# Design review: a minibinder against a TfoX N-terminal domain

This site asks a binder to cover a greasy, methionine-rich surface while accommodating the charged side chains around it. Methionines are flexible and offer little fixed shape to grip, and charges are costly to bury without a partner. The target is a TfoX N-terminal domain-containing protein from Micrococcales, and the binder is a 76-residue miniprotein. All structures and binding outcomes here are computed predictions, not measurements.

Target sequence: MAYDEVLAHRIREILADEPDLTERAMFGGLGFMLSGHMAAAAGSGGDVMVRVDPADAAEHHASGLVEPMIMRGKEMAGWMEAPADAVATDEALAQVVGWGVAYVRTLPPKVKKPKAR

Starting binder: PLDLYELLELGFKENFVKKKAKSFTVTFEGFEITIDKKNPFAFQKKFAGEPDIADIIMTALPMMVKFAGFDKLDEQ

Modelled complex:
């Protein structure tokens, strides 16, 4: 397996009460999807990728738990990563994953059905 | 049928992992979507009117970078 299965279990426990959680393995990581949007992903070395509100990225970076992801000298707006030692405790992991949940819940769901009561 | 995440993953494996290609293109719902090593963010302008497509590409790119080494494929 390409991703850390123990880390994946820890993330599943944090997200256990999310009714629309799905998982998608791709590119060697395991993505955790809420209503079709990826909130977080588990890597192979115990590291976590998280999608945060870009407006909050500087504050989260200042926490010391995450760094912005960079591609060809450009920040990938809202995408941040935490090394394994930053999320070694359940409290730190829940905090980082929680930033992803909070942001993704502000996005329109990808399911285009009329809302019914 | 394959969704866009699946198409992007297959395109990445066939063109960047198996081959040393500089770009690949997939077709999804009548759209042509190109992932280019030198211009990986070009999709943002092209799909400014297609937020679901843009979101999927902007989700796949960081996974390619972090877990598949996309940003380092040219350093060898």
């Amino acid at each position: 397996m390409a991703y850390d299965e123990v880390l994946a279990h820890r993330i599943r426990e944090i997200l256990a009460d999310e009714p629309d959680l799905t998982e998608r393995a791709m590119f060697g990581g395991l993505g955790f999807m809420l209503s079709g949007h990826m909130a977080a992903a588990a890597g192979s070395g115990g590291d976590v990728m998280v999608r945060v509100d870009p407006a909050d990225a500087a504050e989260h970076h200042a926490s010391g738990l995450v760094e912005p992801m960079i591609m060809r000298g450009k920040e990938m707006a809202g995408w941040m990563e935490a090394p394994a030692d930053a999320v070694a405790t359940d409290e730190a992991l829940a905090q980082v994953v929680g930033w992803g949940v909070a942001y993704v819940r502000t996005l329109p769901p990808k399911v285009k059905k009329p809302k019914a009561r | 049928p394959l969704d866009l995440y699946e198409l992007l993953e297959l395109g990445f494996k066939e063109n960047f992992v198996k081959k040393k290609a500089k770009s690949f293109t997939v077709t999804f719902e009548g759209f042509e979507i190109t992932i280019d090593k030198k211009n990986p963010f070009a999709f943002q302008k092209k799909f400014a009117g297609e937020p679901d497509i843009a979101d999927i590409i902007m989700t796949a790119l960081p996974m390619m970078v972090k877990f598949a080494g996309f940003d380092k494929l040219d350093e060898q």

The binder's third helix forms the core of the starting interface, laying Pro62, Met63 and Phe67 across the target's strands around Met49. Its first helix meets target Arg24, Met26 and Phe27, while binder Pro40 and Phe41 rest on the target loop carrying Met71 and Arg72. Each round mutates the current lead, meaning the best binder so far, and is judged against it.

## Round 1: Positions 6 and 66

The binder with glutamate 6 to aspartate and lysine 66 to methionine is a stronger predicted hit than the starting design. In the first helix, Asp6 forms a salt bridge with target Arg24, which Glu6 only grazes. In the third, Met66 gives up lysine's salt bridges to target Asp47 and Glu81, but keeps the packing and adds target Val48.

Binder Leu61 and Val65 also pick up target Met71 and Met69, respectively. The gain could come from the new charge pair, the more hydrophobic packing or both. This variant becomes the current lead.

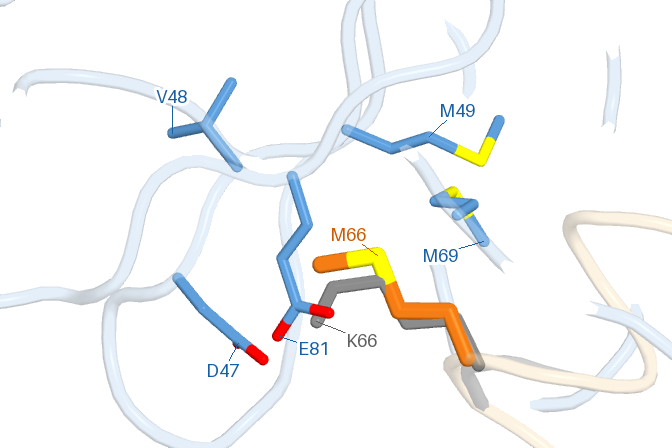
Lysine 66 to methionine, with the old side chain gray, the new one orange, and target Asp47, Val48, Met49, Met69 and Glu81 blue. Each close-up shows one of several predicted models, with close polar atoms joined by dashes; the discussion ignores those that don't recur across predictions.

## Round 2: Positions 9 and 62

The variant with glutamate 9 to glutamine and proline 62 to leucine is predicted to bind worse. Gln9 preserves glutamate's contacts, including a hydrogen bond to the backbone of target Phe27. Leu62 loses target Met49, and binder Asp55 loses its hydrogen bond to target His37. The branched leucine may shift how the third helix sits, though neither mutation is tested alone. Both are dropped.

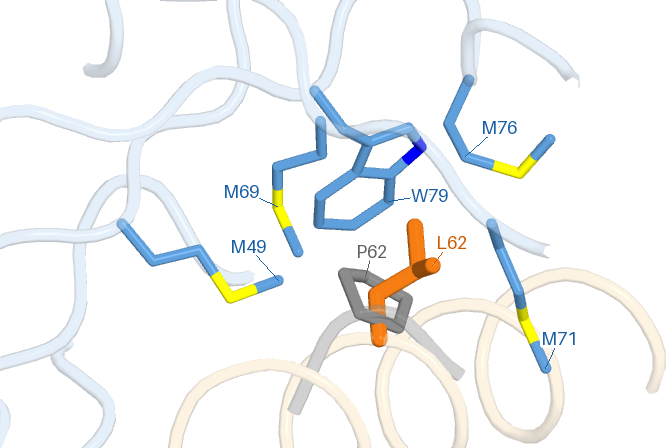
Proline 62 to leucine, among target Met49, Met69, Met71, Met76 and Trp79.

## Round 3: Positions 3 and 30

Following aspartate 3 to alanine and glycine 30 to leucine, predicted affinity falls far below that of the current lead. Near the binder's N-terminus, Ala3 cannot make aspartate's salt bridge to target Arg24. Position 30 has no lasting target contact in either form, but leucine may strain a loop that relies on glycine's backbone freedom. Either could contribute, and the lead stands.

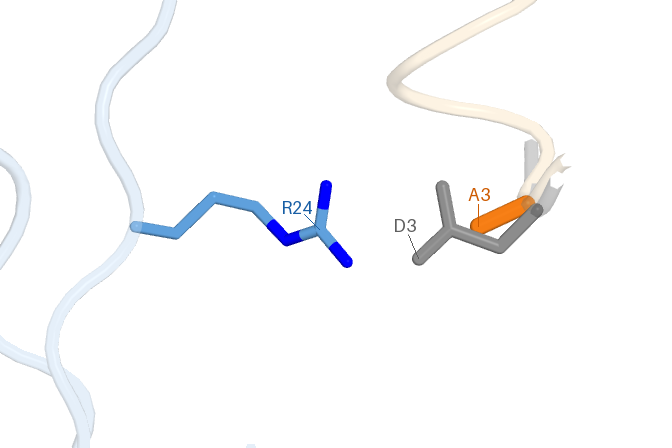
Aspartate 3 to alanine, beside target Arg24.

## Round 4: Positions 40 and 62

The binder with proline 40 to tyrosine and proline 62 to tyrosine is a far weaker predicted hit. In the lead, Pro40 lies against target Met71 and Arg72, and Pro62 nestles among target Met49, Met69, Met76 and Trp79. The variant cannot be placed reliably on the target, so crowding by the large rings is only a plausible explanation. Neither mutation is kept.

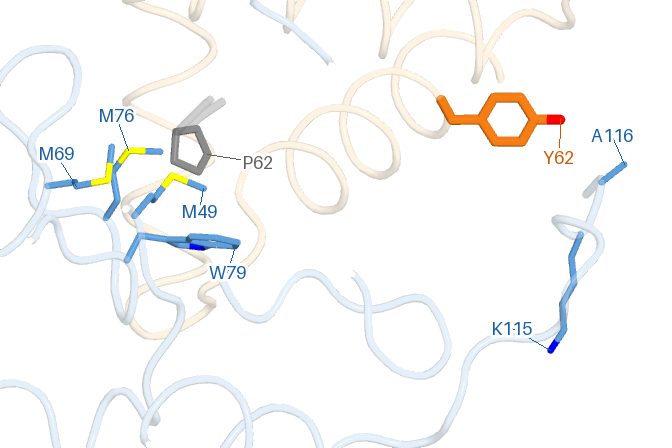
Proline 62 to tyrosine, overlaid on the lead's pose near target Met49, Met69, Met76 and Trp79.

## Round 5: Positions 31 and 52

The variant with phenylalanine 31 to lysine and aspartate 52 to glutamate is expected to bind worse. Position 31, in the binder's second strand, makes no stable target contact, and either acid at 52 only brushes target Lys110. Binder Leu61 loses target Met71, but the contacts explain little. Removing the phenylalanine might unsettle the binder's own fold. The lead is unchanged.

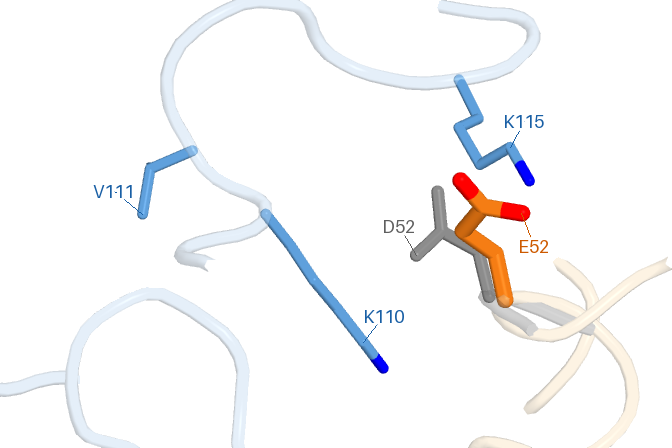
Aspartate 52 to glutamate, near target Lys110, Val111 and Lys115.

## Round 6: Positions 56 and 65

With isoleucine 56 to aspartate and valine 65 to asparagine, predicted affinity increases over the current lead. Both mutations put polar groups on the third helix. Asp56 forms a salt bridge with target Lys110, which isoleucine hardly reaches. Asn65 gives up valine's contact with target Met69, stays against Met71 and hydrogen-bonds to the backbone of target Ile70.

Elsewhere, binder Asp52 settles against target Lys110, and binder Asp71 gains a backbone hydrogen bond to target Arg72. Matching polar groups to available partners probably helps, although the credit cannot be divided. Both mutations join the lead.

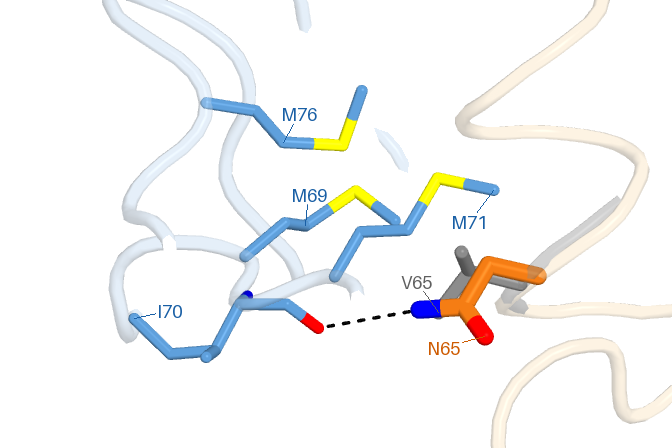
Valine 65 to asparagine, with target Met69, Ile70, Met71 and Met76.

## Round 7: Positions 9 and 52

The binder with glutamate 9 to proline and aspartate 52 to asparagine is predicted to be a comparable hit to the current lead. Pro9 still lies against target Met26 and Phe27, and Asn52 against target Lys110. Their hydrogen bonds to the target backbone at Phe27 and Val111 disappear, while binder Tyr5 gains one to target Lys110. The lost bonds seem dispensable or compensated. The lead is retained.

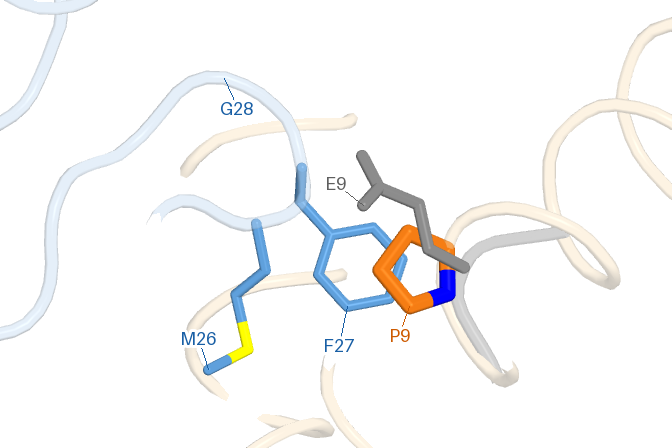
Glutamate 9 to proline, beside target Met26, Phe27 and Gly28.

## Round 8: Positions 37 and 63

The variant with lysine 37 to serine and methionine 63 to phenylalanine is modelled as binding worse. Loop residue 37 keeps its backbone hydrogen bond to target Arg72. Phe63 meets the same target residues as methionine, including Met26, Phe27, Met38 and Met49.

Further along the helix, however, Asn65 loses its bond to target Ile70, and Met66 loses target Asp47 and Met69. The rigid ring may occupy the pocket at the cost of displacing its neighbours. Neither mutation goes forward.

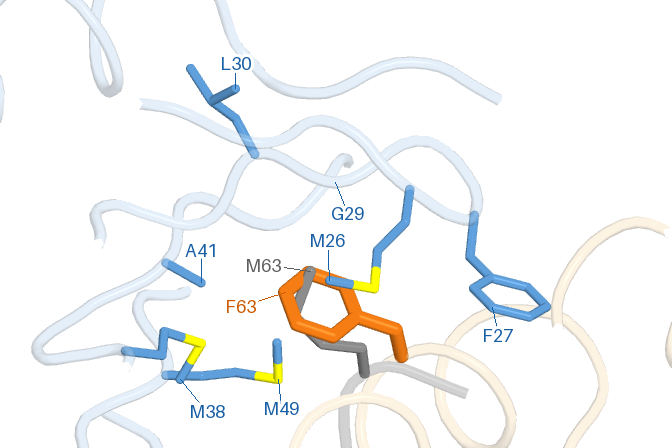
Methionine 63 to phenylalanine, among target Met26, Phe27, Gly29, Met38, Ala41 and Met49.

## Round 9: Positions 41 and 64

Predicted affinity decreases after phenylalanine 41 to glutamine and methionine 64 to leucine. From the second helix, Phe41 spans target Met71, Lys74 and Met76, whereas the polar Gln41 reaches only Met76. Leu64 stays on target Phe27, but binder Phe12 loses that ring and binder Glu9 loses its hydrogen bond there. Poorer coverage of either target loop could explain the result, and the pair is discarded.

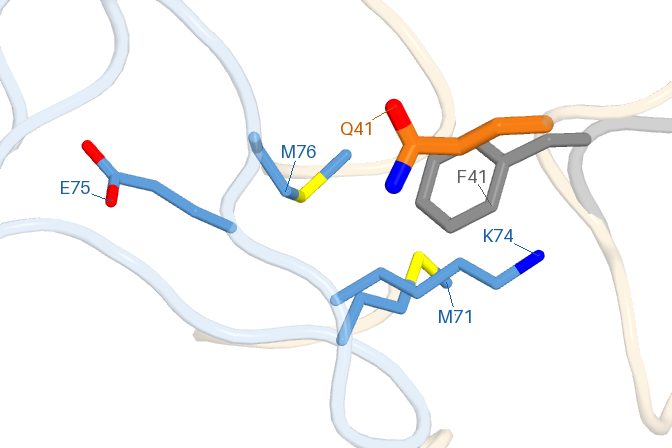
Phenylalanine 41 to glutamine, with target Met71, Lys74, Glu75 and Met76.

## Round 10: Positions 61 and 63

The binder with leucine 61 to lysine and methionine 63 to glutamine is a much weaker predicted hit. No reliable bound arrangement emerges. In the lead, Leu61 covers target Met71, and Met63 fills the hydrophobic pocket around target Met38. Burying a charge or an amide at such sites would probably cost favorable interactions with water. The lead stays.

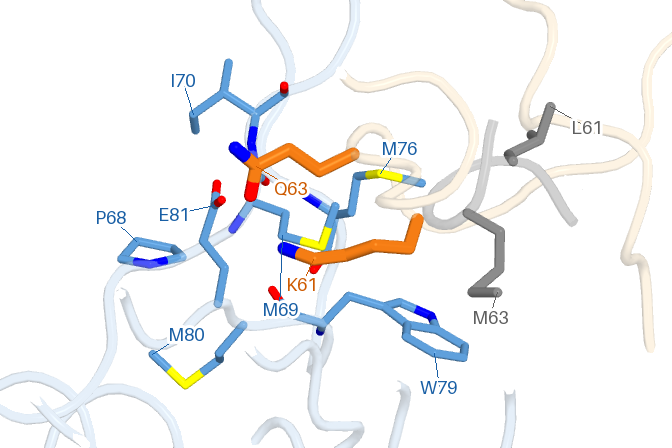
Methionine 63 to glutamine and leucine 61 to lysine, overlaid on the lead's pose with target Met69, Ile70, Met76 and Trp79.

## Round 11: Positions 29 and 53

The variant with glutamate 29 to aspartate and isoleucine 53 to valine is predicted to bind about as well. Shortening loop residue 29 removes a glancing contact with target Lys113, and position 53, in the third helix, has no persistent target partner either way. This fits conservative changes outside the main interface. Neither is adopted.

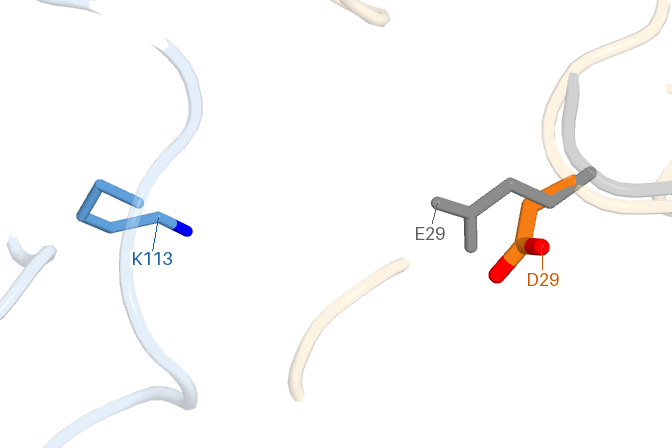
Glutamate 29 to aspartate, near target Lys113.

## Round 12: Positions 70 and 74

Following phenylalanine 70 to leucine and aspartate 74 to glutamate, computed affinity decreases. Both sit in the binder's C-terminal loop, which holds target Arg72. Leu70 keeps target Met71 but loses the packing and backbone hydrogen bond with that arginine. Glu74 touches it without aspartate's salt bridge, and binder Asp71 loses its backbone bond to it. A looser hold on target Arg72 is the likely cause, and the lead is kept.

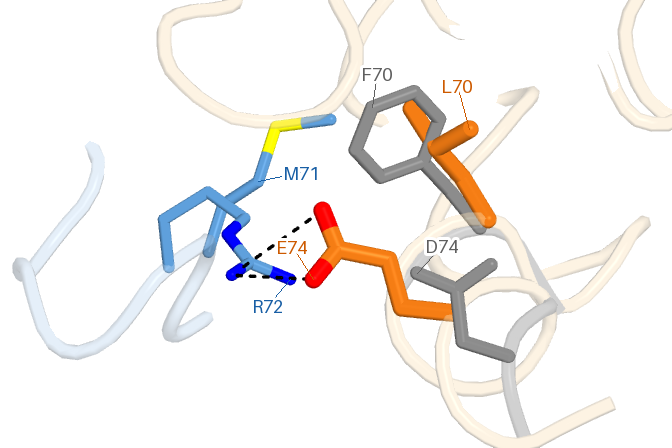
Phenylalanine 70 to leucine and aspartate 74 to glutamate, beside target Met71 and Arg72.

## Round 13: Positions 5 and 62

The binder with tyrosine 5 to valine and proline 62 to methionine is a comparable predicted hit. In the first helix, Val5 keeps target Arg24 and Met26 but misses Met33. Met62 retains all of proline's partners, including target Met49, which leucine loses in round 2. An unbranched, flexible chain may adapt more easily here. The lead does not change.

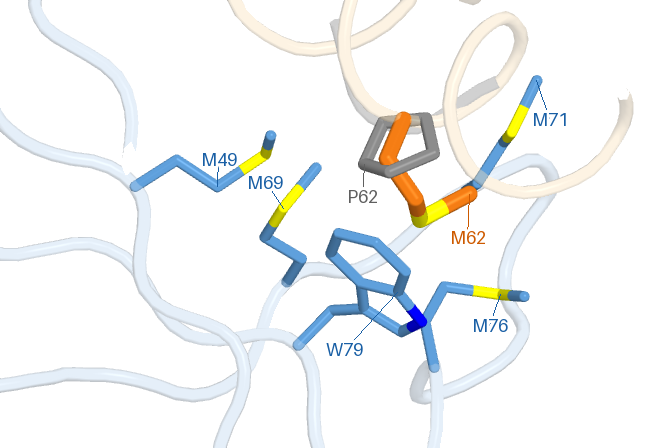
Proline 62 to methionine, among target Met49, Met69, Met71, Met76 and Trp79.

## Round 14: Positions 65 and 70

The variant with asparagine 65 to serine and phenylalanine 70 to tyrosine is expected to bind about as well. Ser65 loses the hydrogen bond to target Ile70, which cautions against crediting that bond alone for round 6. Tyr70 still covers target Met71 and Arg72, although the arginine loses its bonds to the binder backbone at 70 and 71 and its salt bridge with binder Asp71. Aromatic packing may matter more than these polar links. The lead remains.

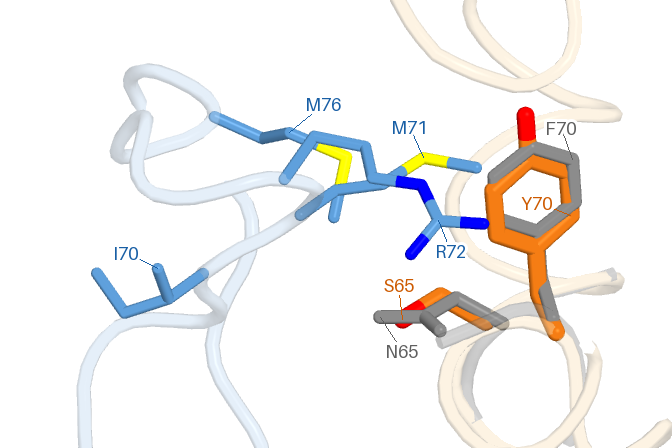
Phenylalanine 70 to tyrosine and asparagine 65 to serine, with target Ile70, Met71, Arg72 and Met76.

## Round 15: Positions 5 and 40

With tyrosine 5 to histidine and proline 40 to alanine, predicted affinity drops sharply. His5 keeps target Met26 but loses Arg24 and Met33. Ala40 loses target Arg72 and only skims Met71. Since valine at 5 also misses target Met33 without an evident penalty, the losses at target Arg24 or around binder position 40 are likelier causes. Both mutations are dropped.

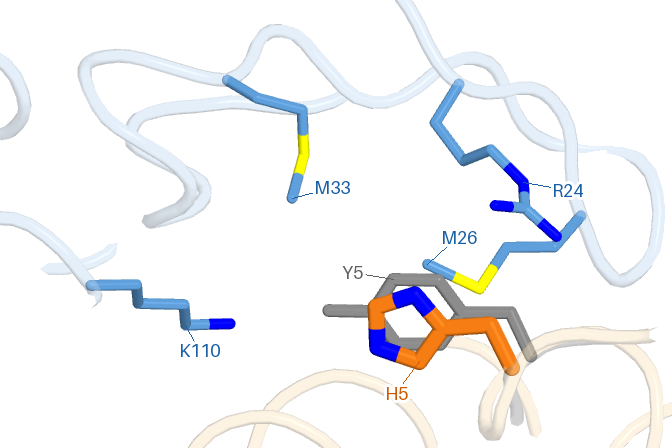
Tyrosine 5 to histidine, near target Arg24, Met26, Met33 and Lys110.

## Round 16: Positions 8 and 60

The variant with leucine 8 to aspartate and alanine 60 to serine is predicted to bind far worse. Both original residues lightly touch target Phe27. Asp8 remains marginal, while Ser60 now packs against it, as do binder Leu4 and Tyr5. Meanwhile, binder Asp3 and Asp6 lose their salt bridges to target Arg24. Added polarity near this hydrophobic patch may reposition the first helix. The variant is set aside.

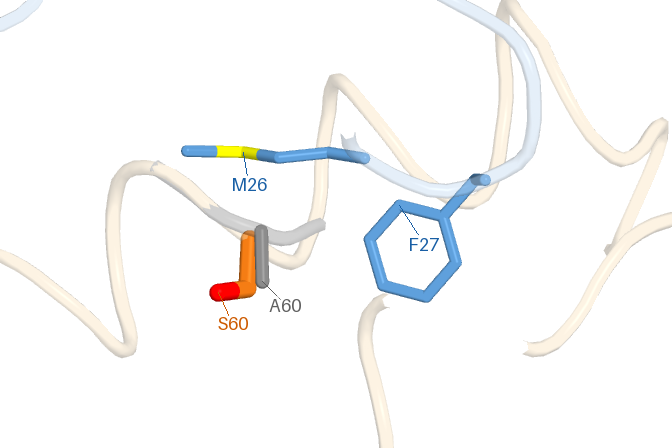
Alanine 60 to serine, beside target Met26 and Phe27.

## Round 17: Positions 21 and 62

Modelled affinity is maintained after alanine 21 to glycine and proline 62 to alanine. Loop residue 21 makes no sustained target contact in either form. Ala62 loses target Met76 but keeps Met49, Met69 and Trp79, and binder Asn65 gains target Met69. The proline ring therefore appears unnecessary, but the lead is not replaced.

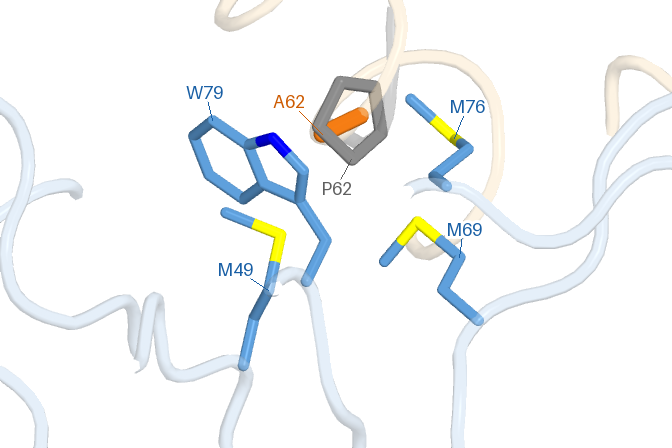
Proline 62 to alanine, among target Met49, Met69, Met76 and Trp79.

## Round 18: Positions 61 and 63

The binder with leucine 61 to lysine and methionine 63 to isoleucine is a far weaker predicted hit. Its placement is too uncertain to show what becomes of the contacts with target Met71 and the pocket around Met38. Isoleucine is hydrophobic, but its branched shape may fit poorly. Lys61 is shared with round 10, however, and could account for both results. Neither mutation is retained.

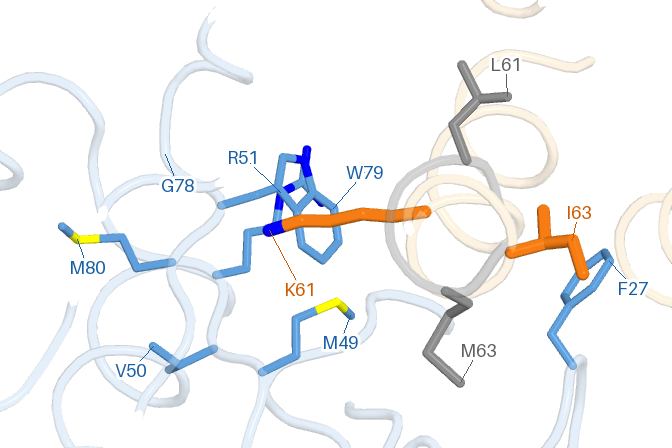
Methionine 63 to isoleucine and leucine 61 to lysine, overlaid on the lead's pose with target Phe27, Met49, Arg51 and Trp79.

## The resulting design

The best design overall is the lead from round 6. It carries glutamate 6 to aspartate, isoleucine 56 to aspartate, valine 65 to asparagine and lysine 66 to methionine. It is predicted to bind better than the start, with a confidently modelled interface.

Final binder: PLDLYDLLELGFKENFVKKKAKSFTVTFEGFEITIDKKNPFAFQKKFAGEPDIADDIMTALPMMNMFAGFDKLDEQ

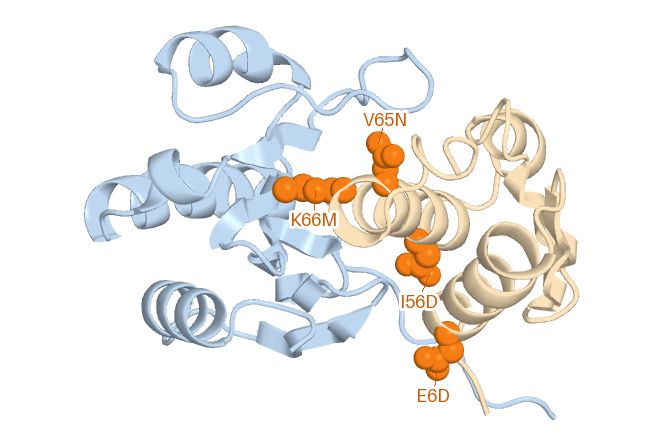
The final complex, with the target pale blue, the binder pale orange and side chains that differ from the start as orange spheres.

## What this target wants from a binder

The predictions favor a hydrophobic helix face over the target's methionines, built from binder Leu61, Pro62, Met63, Met66 and Phe67. Methionine is the best residue tried at 63. Position 62 appears to accept proline, alanine or methionine, while variants with leucine or tyrosine fare worse. The target's Met71 and Arg72 loop seems best covered by binder Pro40, Phe41 and an aromatic ring at 70, with asparagine or serine tolerated at 65.

Around this core, the predictions favor short acidic side chains: binder Asp3 and Asp6 for target Arg24, Asp55 for target Arg51 and Lys110, Asp56 for that same lysine, and Asp74 for target Arg72.

They argue against lysine at binder position 61, polar replacements at 8, 41, 60 and 63, and histidine at 5, where tyrosine or valine serves. Binder Gly30 and Phe31 also deserve caution despite lacking stable target contacts. Because every round pairs mutations, each single-position preference remains an inference.